Designing a minibinder against an Actinomycetes cupin barrel protein

A cysteine, set in a loop and flanked by leucines, is the most distinctive residue of this site on the Cupin 2 conserved barrel domain-containing protein from Actinomycetes. Beside it lies a largely hydrophobic surface of strands. All structures and binding changes described here are computed predictions, not laboratory observations.

Target sequence: MDAPSASAAVAAAAPAARMDLPLFREIPGHHAPTPFYLTDDMYGGLCLELAGGELSDKVGKPVADPHTHECPEIYLLLSPNPGGGVIEVVADGRHHTLTSPATFFIPAGTVHHFVTRKAEPGTYCLGLLLTGSTQR

Starting binder, 92 residues: KKKFIRVDLTIEIDLDDDDDDDDDDVIIITYTIEVEIDFDDDDDDGDVNYVNVNVNVDVEGDNVDPKLVKAINAVAEVLARFVVRMAIAANQ

Predicted structure:
Amino acid sequence: MDAPSASAAVAAAAPAARMDLPLFREIPGHHAPTPFYLTDDMYGGLCLELAGGELSDKVGKPVADPHTHECPEIYLLLSPNPGGGVIEVVADGRHHTLTSPATFFIPAGTVHHFVTRKAEPGTYCLGLLLTGSTQR
Amino acid sequence: KKKFIRVDLTIEIDLDDDDDDDDDDVIIITYTIEVEIDFDDDDDDGDVNYVNVNVNVDVEGDNVDPKLVKAINAVAEVLARFVVRMAIAANQ
Repeated sequence: MDAPSASAAVAAAAPAARMDLPLFREIPGHHAPTPFYLTDDMYGGLCLELAGGELSDKVGKPVADPHTHECPEIYLLLSPNPGGGVIEVVADGRHHTLTSPATFFIPAGTVHHFVTRKAEPGTYCLGLLLTGSTQR
Repeated sequence: KKKFIRVDLTIEIDLDDDDDDDDDDVIIITYTIEVEIDFDDDDDDGDVNYVNVNVNVDVEGDNVDPKLVKAINAVAEVLARFVVRMAIAANQ
């Protein structure tokens, strides 16, 4: 069982990337417009989206109500220092504590949200939405 | 003054909602992002002389089509920019 090997070189520091990013969008269940860094219509079609705001002013303040997506989502928790971000993810009523750097997979149709427990400045929980994936 | 940061992220994607398919519909993506930053030593603000970024993406799985590979690479670029900004912020 061999996957195609992909080696990405991020050598072009100035490709024609969207320099006006992030793009802010309203998402159902979210309390404020959400910054998107990748949208599925970029580059002739990406089959995914990447979004998420900075969390340092959100401790104890969920950015969204519990909600679902028709596609899977992966949380990517990043912070300038290891352990600088801590979130509690609630997925299907179960609680999971993530400490940066961390990833967490959320299947399509799973009721989920998270609450920030610690966030130094520069902490993000990025949602990677797999919009090209089969639902159900 | 030079600072080197390496970040490894592994993402496992199980695309089969039936969950009884054990025939390797799992895709595993490993991002390795290495950033070298040379800071200007003539001030305290962390001005940067240059940034070198090396990104490696390893994809394991049977059903990885080229559109997904393109998307995986676009994610790598965004993550690299985040790691660079994080490395700069950590030096201050």

The binder meets the target mainly through its first strand, which carries Leu9, Ile11 and Ile13, and a helix, which carries Lys70, Ala71, Ala74, Val75, Val78, Phe82 and Met86. Each variant is built on and compared with the incumbent, the best design so far, initially the starting binder.

Our model suggests that K70M does not affect recognition of the target. On the binder helix, Lys70 hydrogen bonds to the backbone of target Tyr43 and Gly45 and rests against Leu46. Methionine cannot make those bonds, but lies against Tyr43 and Leu46 as the binder settles into a different position. Nonpolar contact may make up for the lost bonds. The edit is not kept.

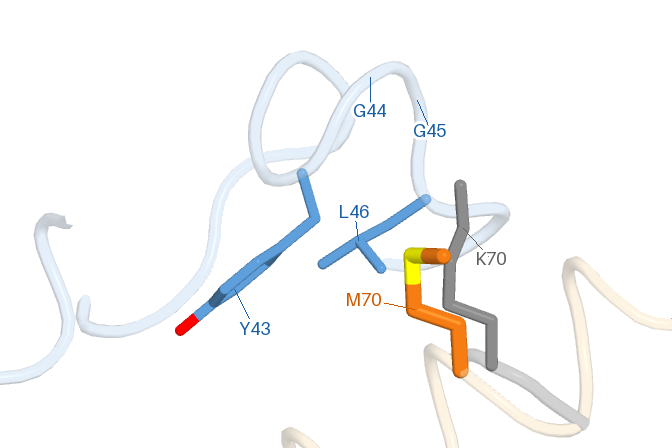
K70M near target Tyr43, Gly45 and Leu46, with the old side chain in gray, the new one in orange and target residues in blue. Here and below, any dashes link polar atoms that lie close in one sampled model; the text counts only contacts that most of the models share.

With A74S and L79M, both on the helix, predicted binding weakens. Binder Ser74 touches target Leu38 and Leu46 as alanine does, but brings a hydroxyl to a greasy surface. Binder Leu79 grazes target Leu76, Leu78 and Leu126, whereas Met79 has no lasting contact. Either edit could be responsible, and both are dropped.

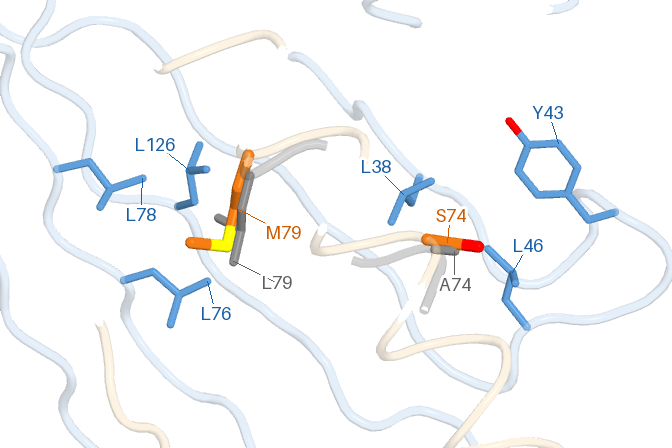
A74S and L79M with target Leu38, Tyr43, Leu46, Leu76, Leu78 and Leu126.

For binding to the target, the helix pair A71L and F82M is predicted to be harmful. Binder Leu71 keeps alanine's contact with target Leu48 but loses Leu46. Met82 keeps target Tyr37 and Tyr124 but loses Leu126, which the phenylalanine ring reaches. The binder also moves, pulling its Ile13 and Val75 away from their partners. Crowding at 71 and poorer coverage at 82 are both plausible causes, and neither edit is kept.

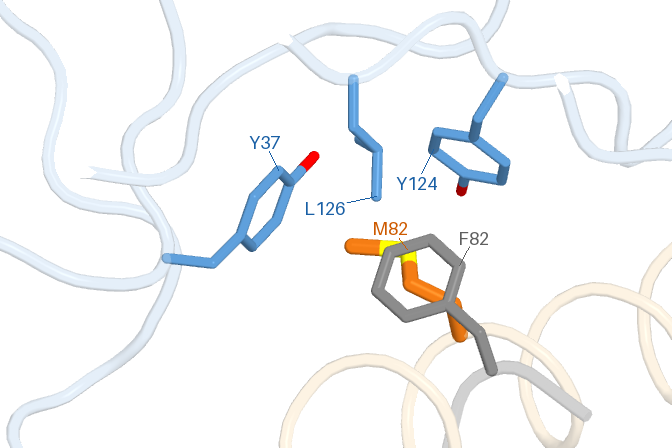
F82M with target Tyr37, Tyr124 and Leu126.

Against the target, the L79E variant is predicted to perform far worse than the incumbent. The model finds no reliable placement for this binder, so its contacts cannot be read. Although binder Leu79 only brushes the target, its neighbours there are all leucines, and burying a carboxylate among them would probably be costly. Leucine stays.

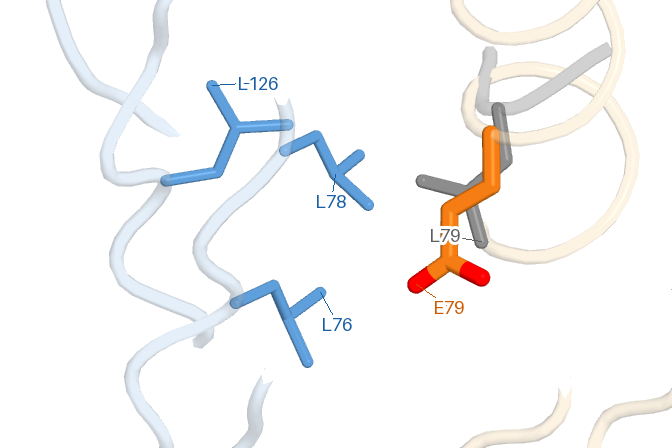
L79E with target Leu76, Leu78 and Leu126.

Per the model, combining D62F and A76V probably does not alter affinity for the target. Binder position 62, in a loop, and position 76, on the helix, hold no persistent target contact before or after. The binder moves and its Ala71 loses target Leu46, at no evident cost. The added hydrophobic bulk seems to find no partner, and the edits are left behind.

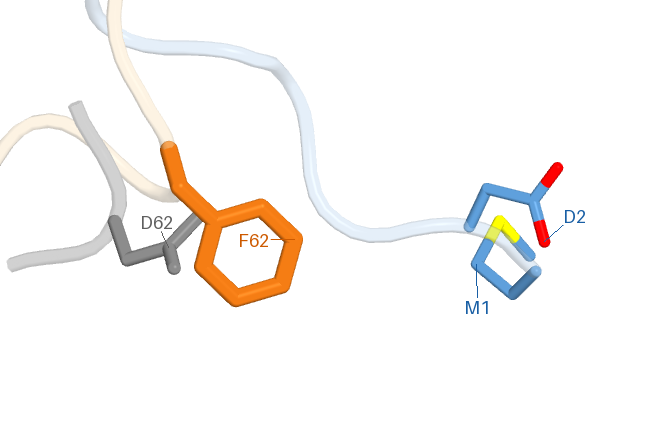
D62F with target Met1 and Asp2.

Our model suggests that A71R with A76G hinders recognition of the target. Binder Arg71 retains alanine's contacts with target Leu46 and Leu48, adds Cys47 and hydrogen bonds to the Leu46 backbone. However, the binder is displaced, and its Lys70 loses target Gly45 and Leu46. Gly76, like the alanine before it, stays off the target, but glycine can destabilize a helix. The blame cannot be divided, and both edits are discarded despite the new hydrogen bond.

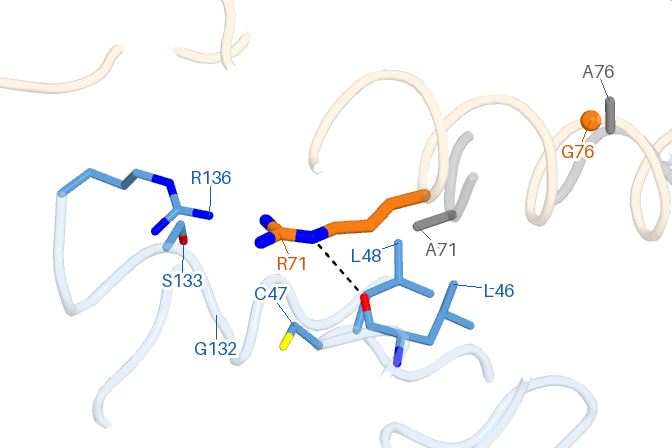
A71R and A76G with target Leu46, Cys47 and Leu48.

With A76N, predicted binding holds steady. Neither side chain engages the target, although the binder repositions and its Ile13 loses target Ile74. This helix position appears to accept a polar residue as well as valine, as expected away from the interface. The incumbent stands.

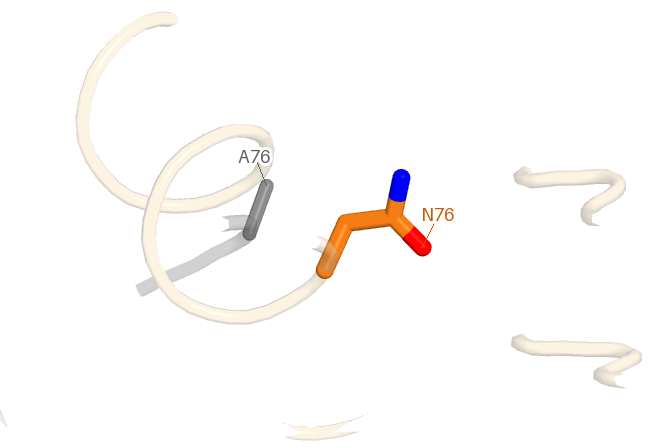
A76N, with no target residue close enough to be drawn.

For predicted binding to the target, T10A is inconsequential. On the first strand, binder Thr10 makes a backbone hydrogen bond to target Thr103, while Ala10 only skims that residue. Elsewhere, binder Leu9 gains target Leu76 and binder Ala90 gains Pro80, while binder Ile13 and Ala71 lose contacts. These changes may cancel out. Threonine is retained.

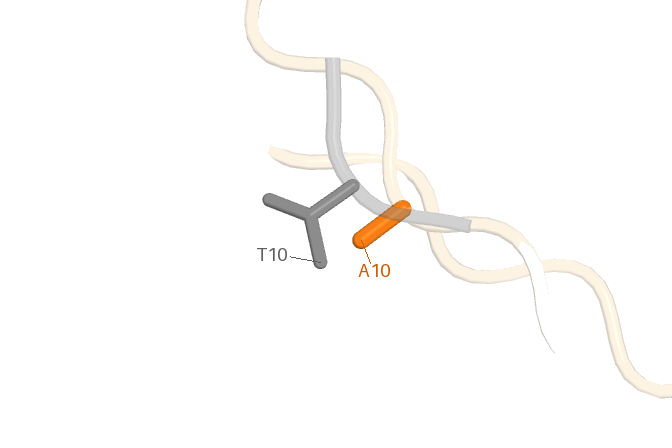
T10A, with no target residue near enough to show.

Against the target, the variant with D24Q and A74L is predicted to perform better than the incumbent. Binder loop position 24 stays clear of the target either way. On the helix, Leu74 keeps target Leu46 and exchanges Leu38 for Tyr43. Binder Leu68 gains target Cys47, while binder Lys70 lets go of Gly45 and Leu46. Leucine filling space against an aromatic ring is the likelier explanation, but neither edit is tested alone. Both are carried forward in the new incumbent.

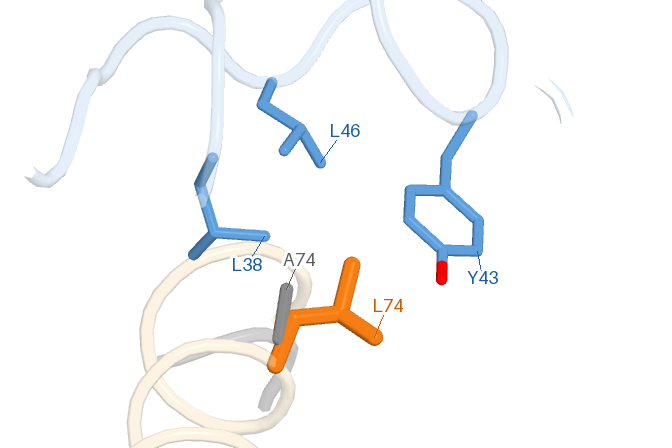
A74L with target Leu38, Tyr43 and Leu46.

Per the model, pairing L9M with I13M probably lowers affinity for the target. On the first strand, binder Met9 keeps target Leu78 and Thr103 and trades Pro101 for Leu76. Met13 touches target Ile74 and Leu130, just as isoleucine does. Such similar contacts do not explain the loss, though flexible methionines may fit less snugly than branched side chains. Neither is adopted.

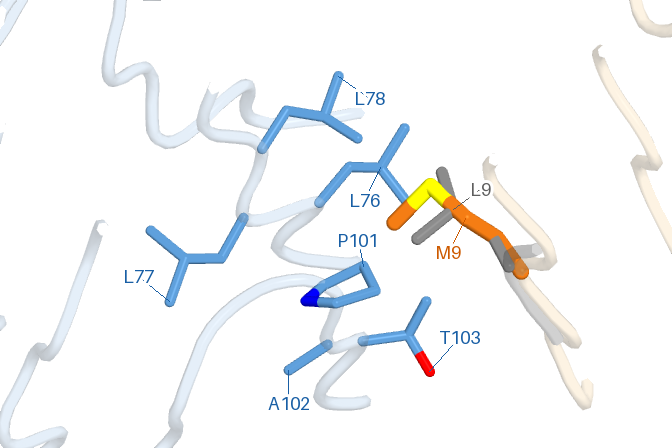
L9M with target Leu76, Leu78, Pro101 and Thr103.

Our model suggests that D14L leaves recognition of the target unchanged. Aspartate and leucine alike make only glancing contact with target Phe105. Side chains alternate faces along a strand, so binder position 14 probably points away from the surface that Ile13 covers. Aspartate stays.

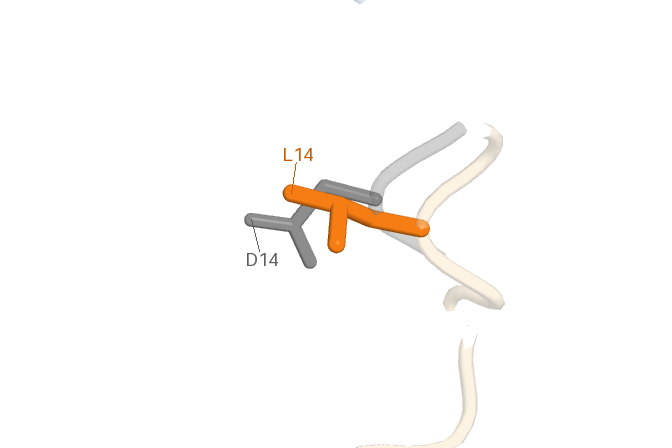
D14L, with no target residue within drawing range.

With L79Q, predicted binding weakens sharply. Binder Gln79 does rest against target Leu78, where leucine only brushes Leu76, Leu78 and Leu126, but its amide gains no hydrogen bond to the target. Since neutral glutamine fails as glutamate does, the likely problem is burying any polar group here, charged or not. The edit is rejected.

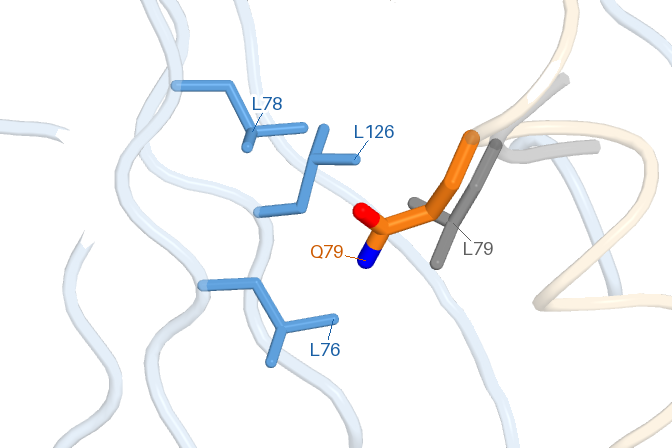
L79Q with target Leu76, Leu78 and Leu126.

For binding to the target, E12V is computed to make no real difference. This position on the binder's first strand has only marginal contact with target Phe105, before and after. As at 14, a hydrophobic side chain seems to gain nothing when it has so little to cover, and the incumbent is unchanged.

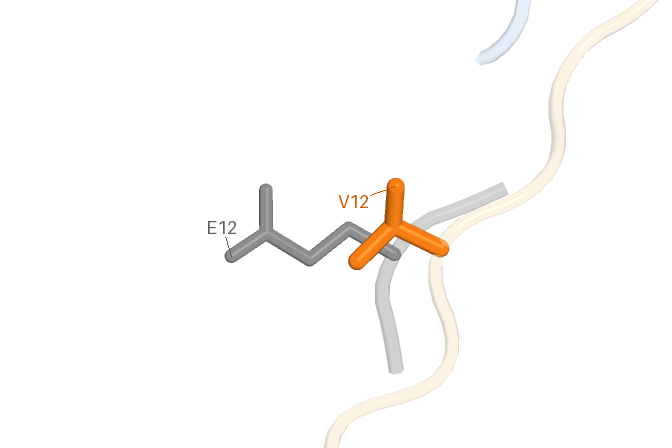
E12V, with no target residue close enough to appear.

Against the target, the variant with D8A and L68H is predicted to fare far worse than the incumbent. Binder strand position 8 just brushes target Pro101 as either residue. Near the start of the helix, Leu68 sits against target Cys47, and His68 nearly loses that contact. A polar ring in a nonpolar spot is the more obvious suspect, although D8A cannot be cleared. Both are dropped.

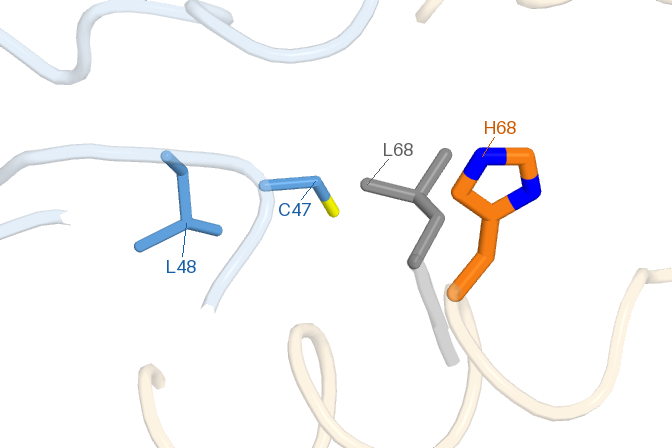
L68H with target Cys47 and Leu48.

Per the model, L68F probably boosts affinity for the target. Binder Phe68 keeps leucine's contact with target Cys47 and extends to Leu130 and Thr134. The binder adjusts its position, so that its Ile27 meets target Thr134 and Gln135 and its Asp62 makes a backbone hydrogen bond to Gln135, while its Lys70 gives up the bond to Tyr43. The large nonpolar ring appears to bridge the cysteine and the target's C-terminal stretch. This single edit earns the credit, and the variant becomes the incumbent.

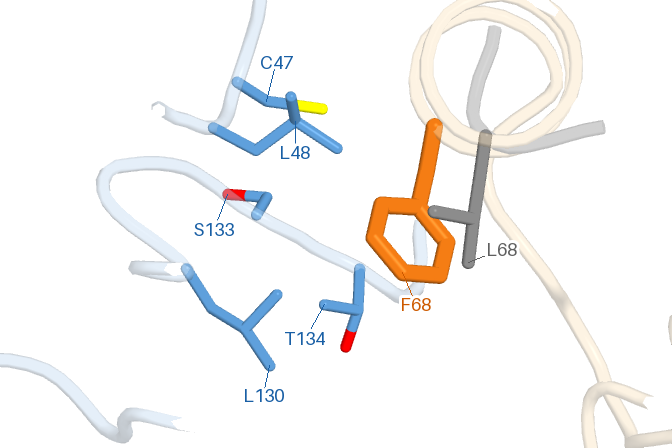
L68F with target Cys47, Leu48, Leu130 and Thr134.

Our model suggests that D17E has no appreciable effect on recognition of the target. Binder loop residue Asp17 touches target Arg136 in the starting design but has no stable partner in the incumbent, and the longer glutamate finds none either. Binder Arg81 loses target Met19 without apparent penalty. The edit is not kept.

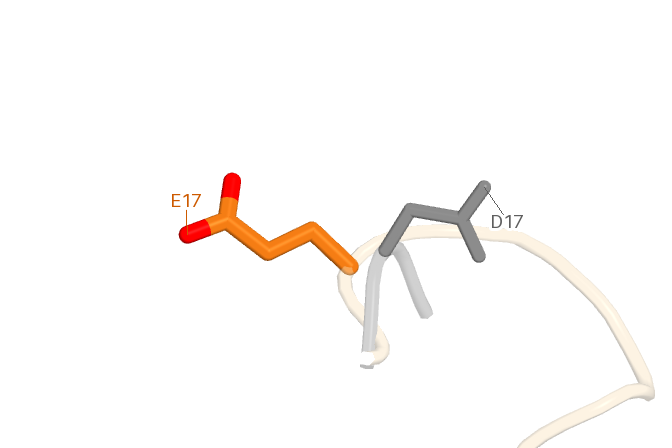
D17E, with no target residue near enough to draw.

With D17E and L79I together, predicted binding stays level. Binder Glu17 again remains off the target. Leu79 now rests against target Leu76, and Ile79 makes lighter contact with Leu76 and Leu78. Because D17E alone is neutral, isoleucine looks like an acceptable substitute, suggesting that hydrophobic character matters more here than exact shape. The incumbent remains.

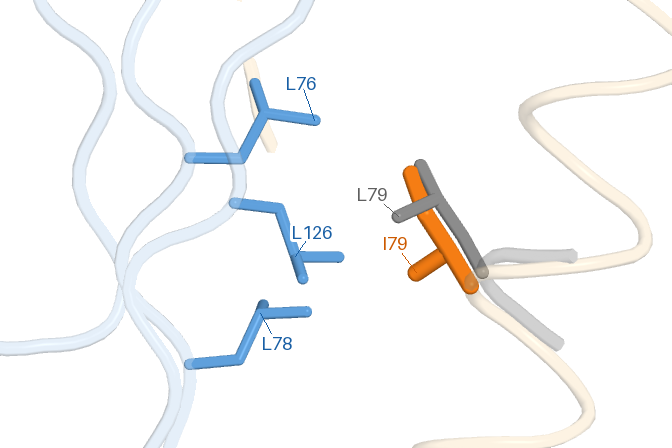
L79I with target Leu76, Leu78 and Leu126.

The best design overall carries D24Q, L68F and A74L. It is predicted to bind far better than the starting binder, and its interface is modelled with confidence.

Final binder: KKKFIRVDLTIEIDLDDDDDDDDQDVIIITYTIEVEIDFDDDDDDGDVNYVNVNVNVDVEGDNVDPKFVKAINLVAEVLARFVVRMAIAANQ

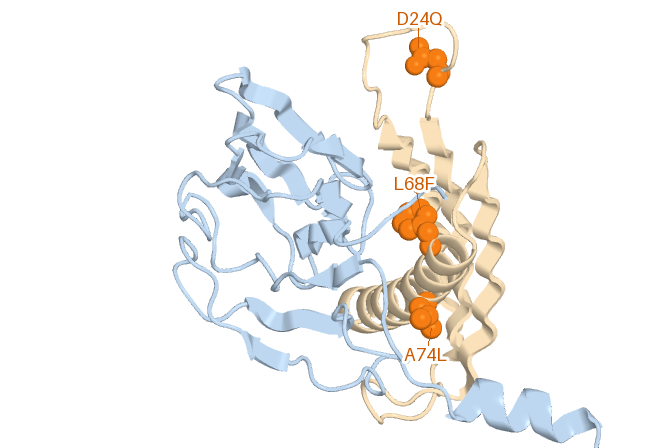
The whole final complex, with the target in pale blue, the binder in pale orange and the side chains that differ from the start as orange spheres.

The predictions favor a continuous hydrophobic face on the binder helix. That means phenylalanine at 68 against target Cys47, Leu130 and Thr134, and probably leucine at 74 against target Tyr43 and Leu46. Position 79 calls for leucine or isoleucine, however light its contact looks. Ala71 by target Leu48 and Phe82 by target Tyr37, Tyr124 and Leu126 are best left alone, though they are only tested in paired edits. Binder Val75, Val78 and Met86 complete this face but are never varied.

On the first strand, the predictions favor keeping branched Leu9, Ile11 and Ile13 over target Ile74, Leu76, Leu78 and Leu130. At the edge of the site, binder Asp62, Asn63 and Asp65 add backbone hydrogen bonds with the target's stretch from Thr134 to Arg136. The clearest thing to avoid is a polar side chain at binder position 79, and probably at 68 and 74 too. Extra hydrophobicity at 12, 14, 62 or 76 brings no predicted gain, so nonpolar bulk is best placed where the target offers a surface to cover.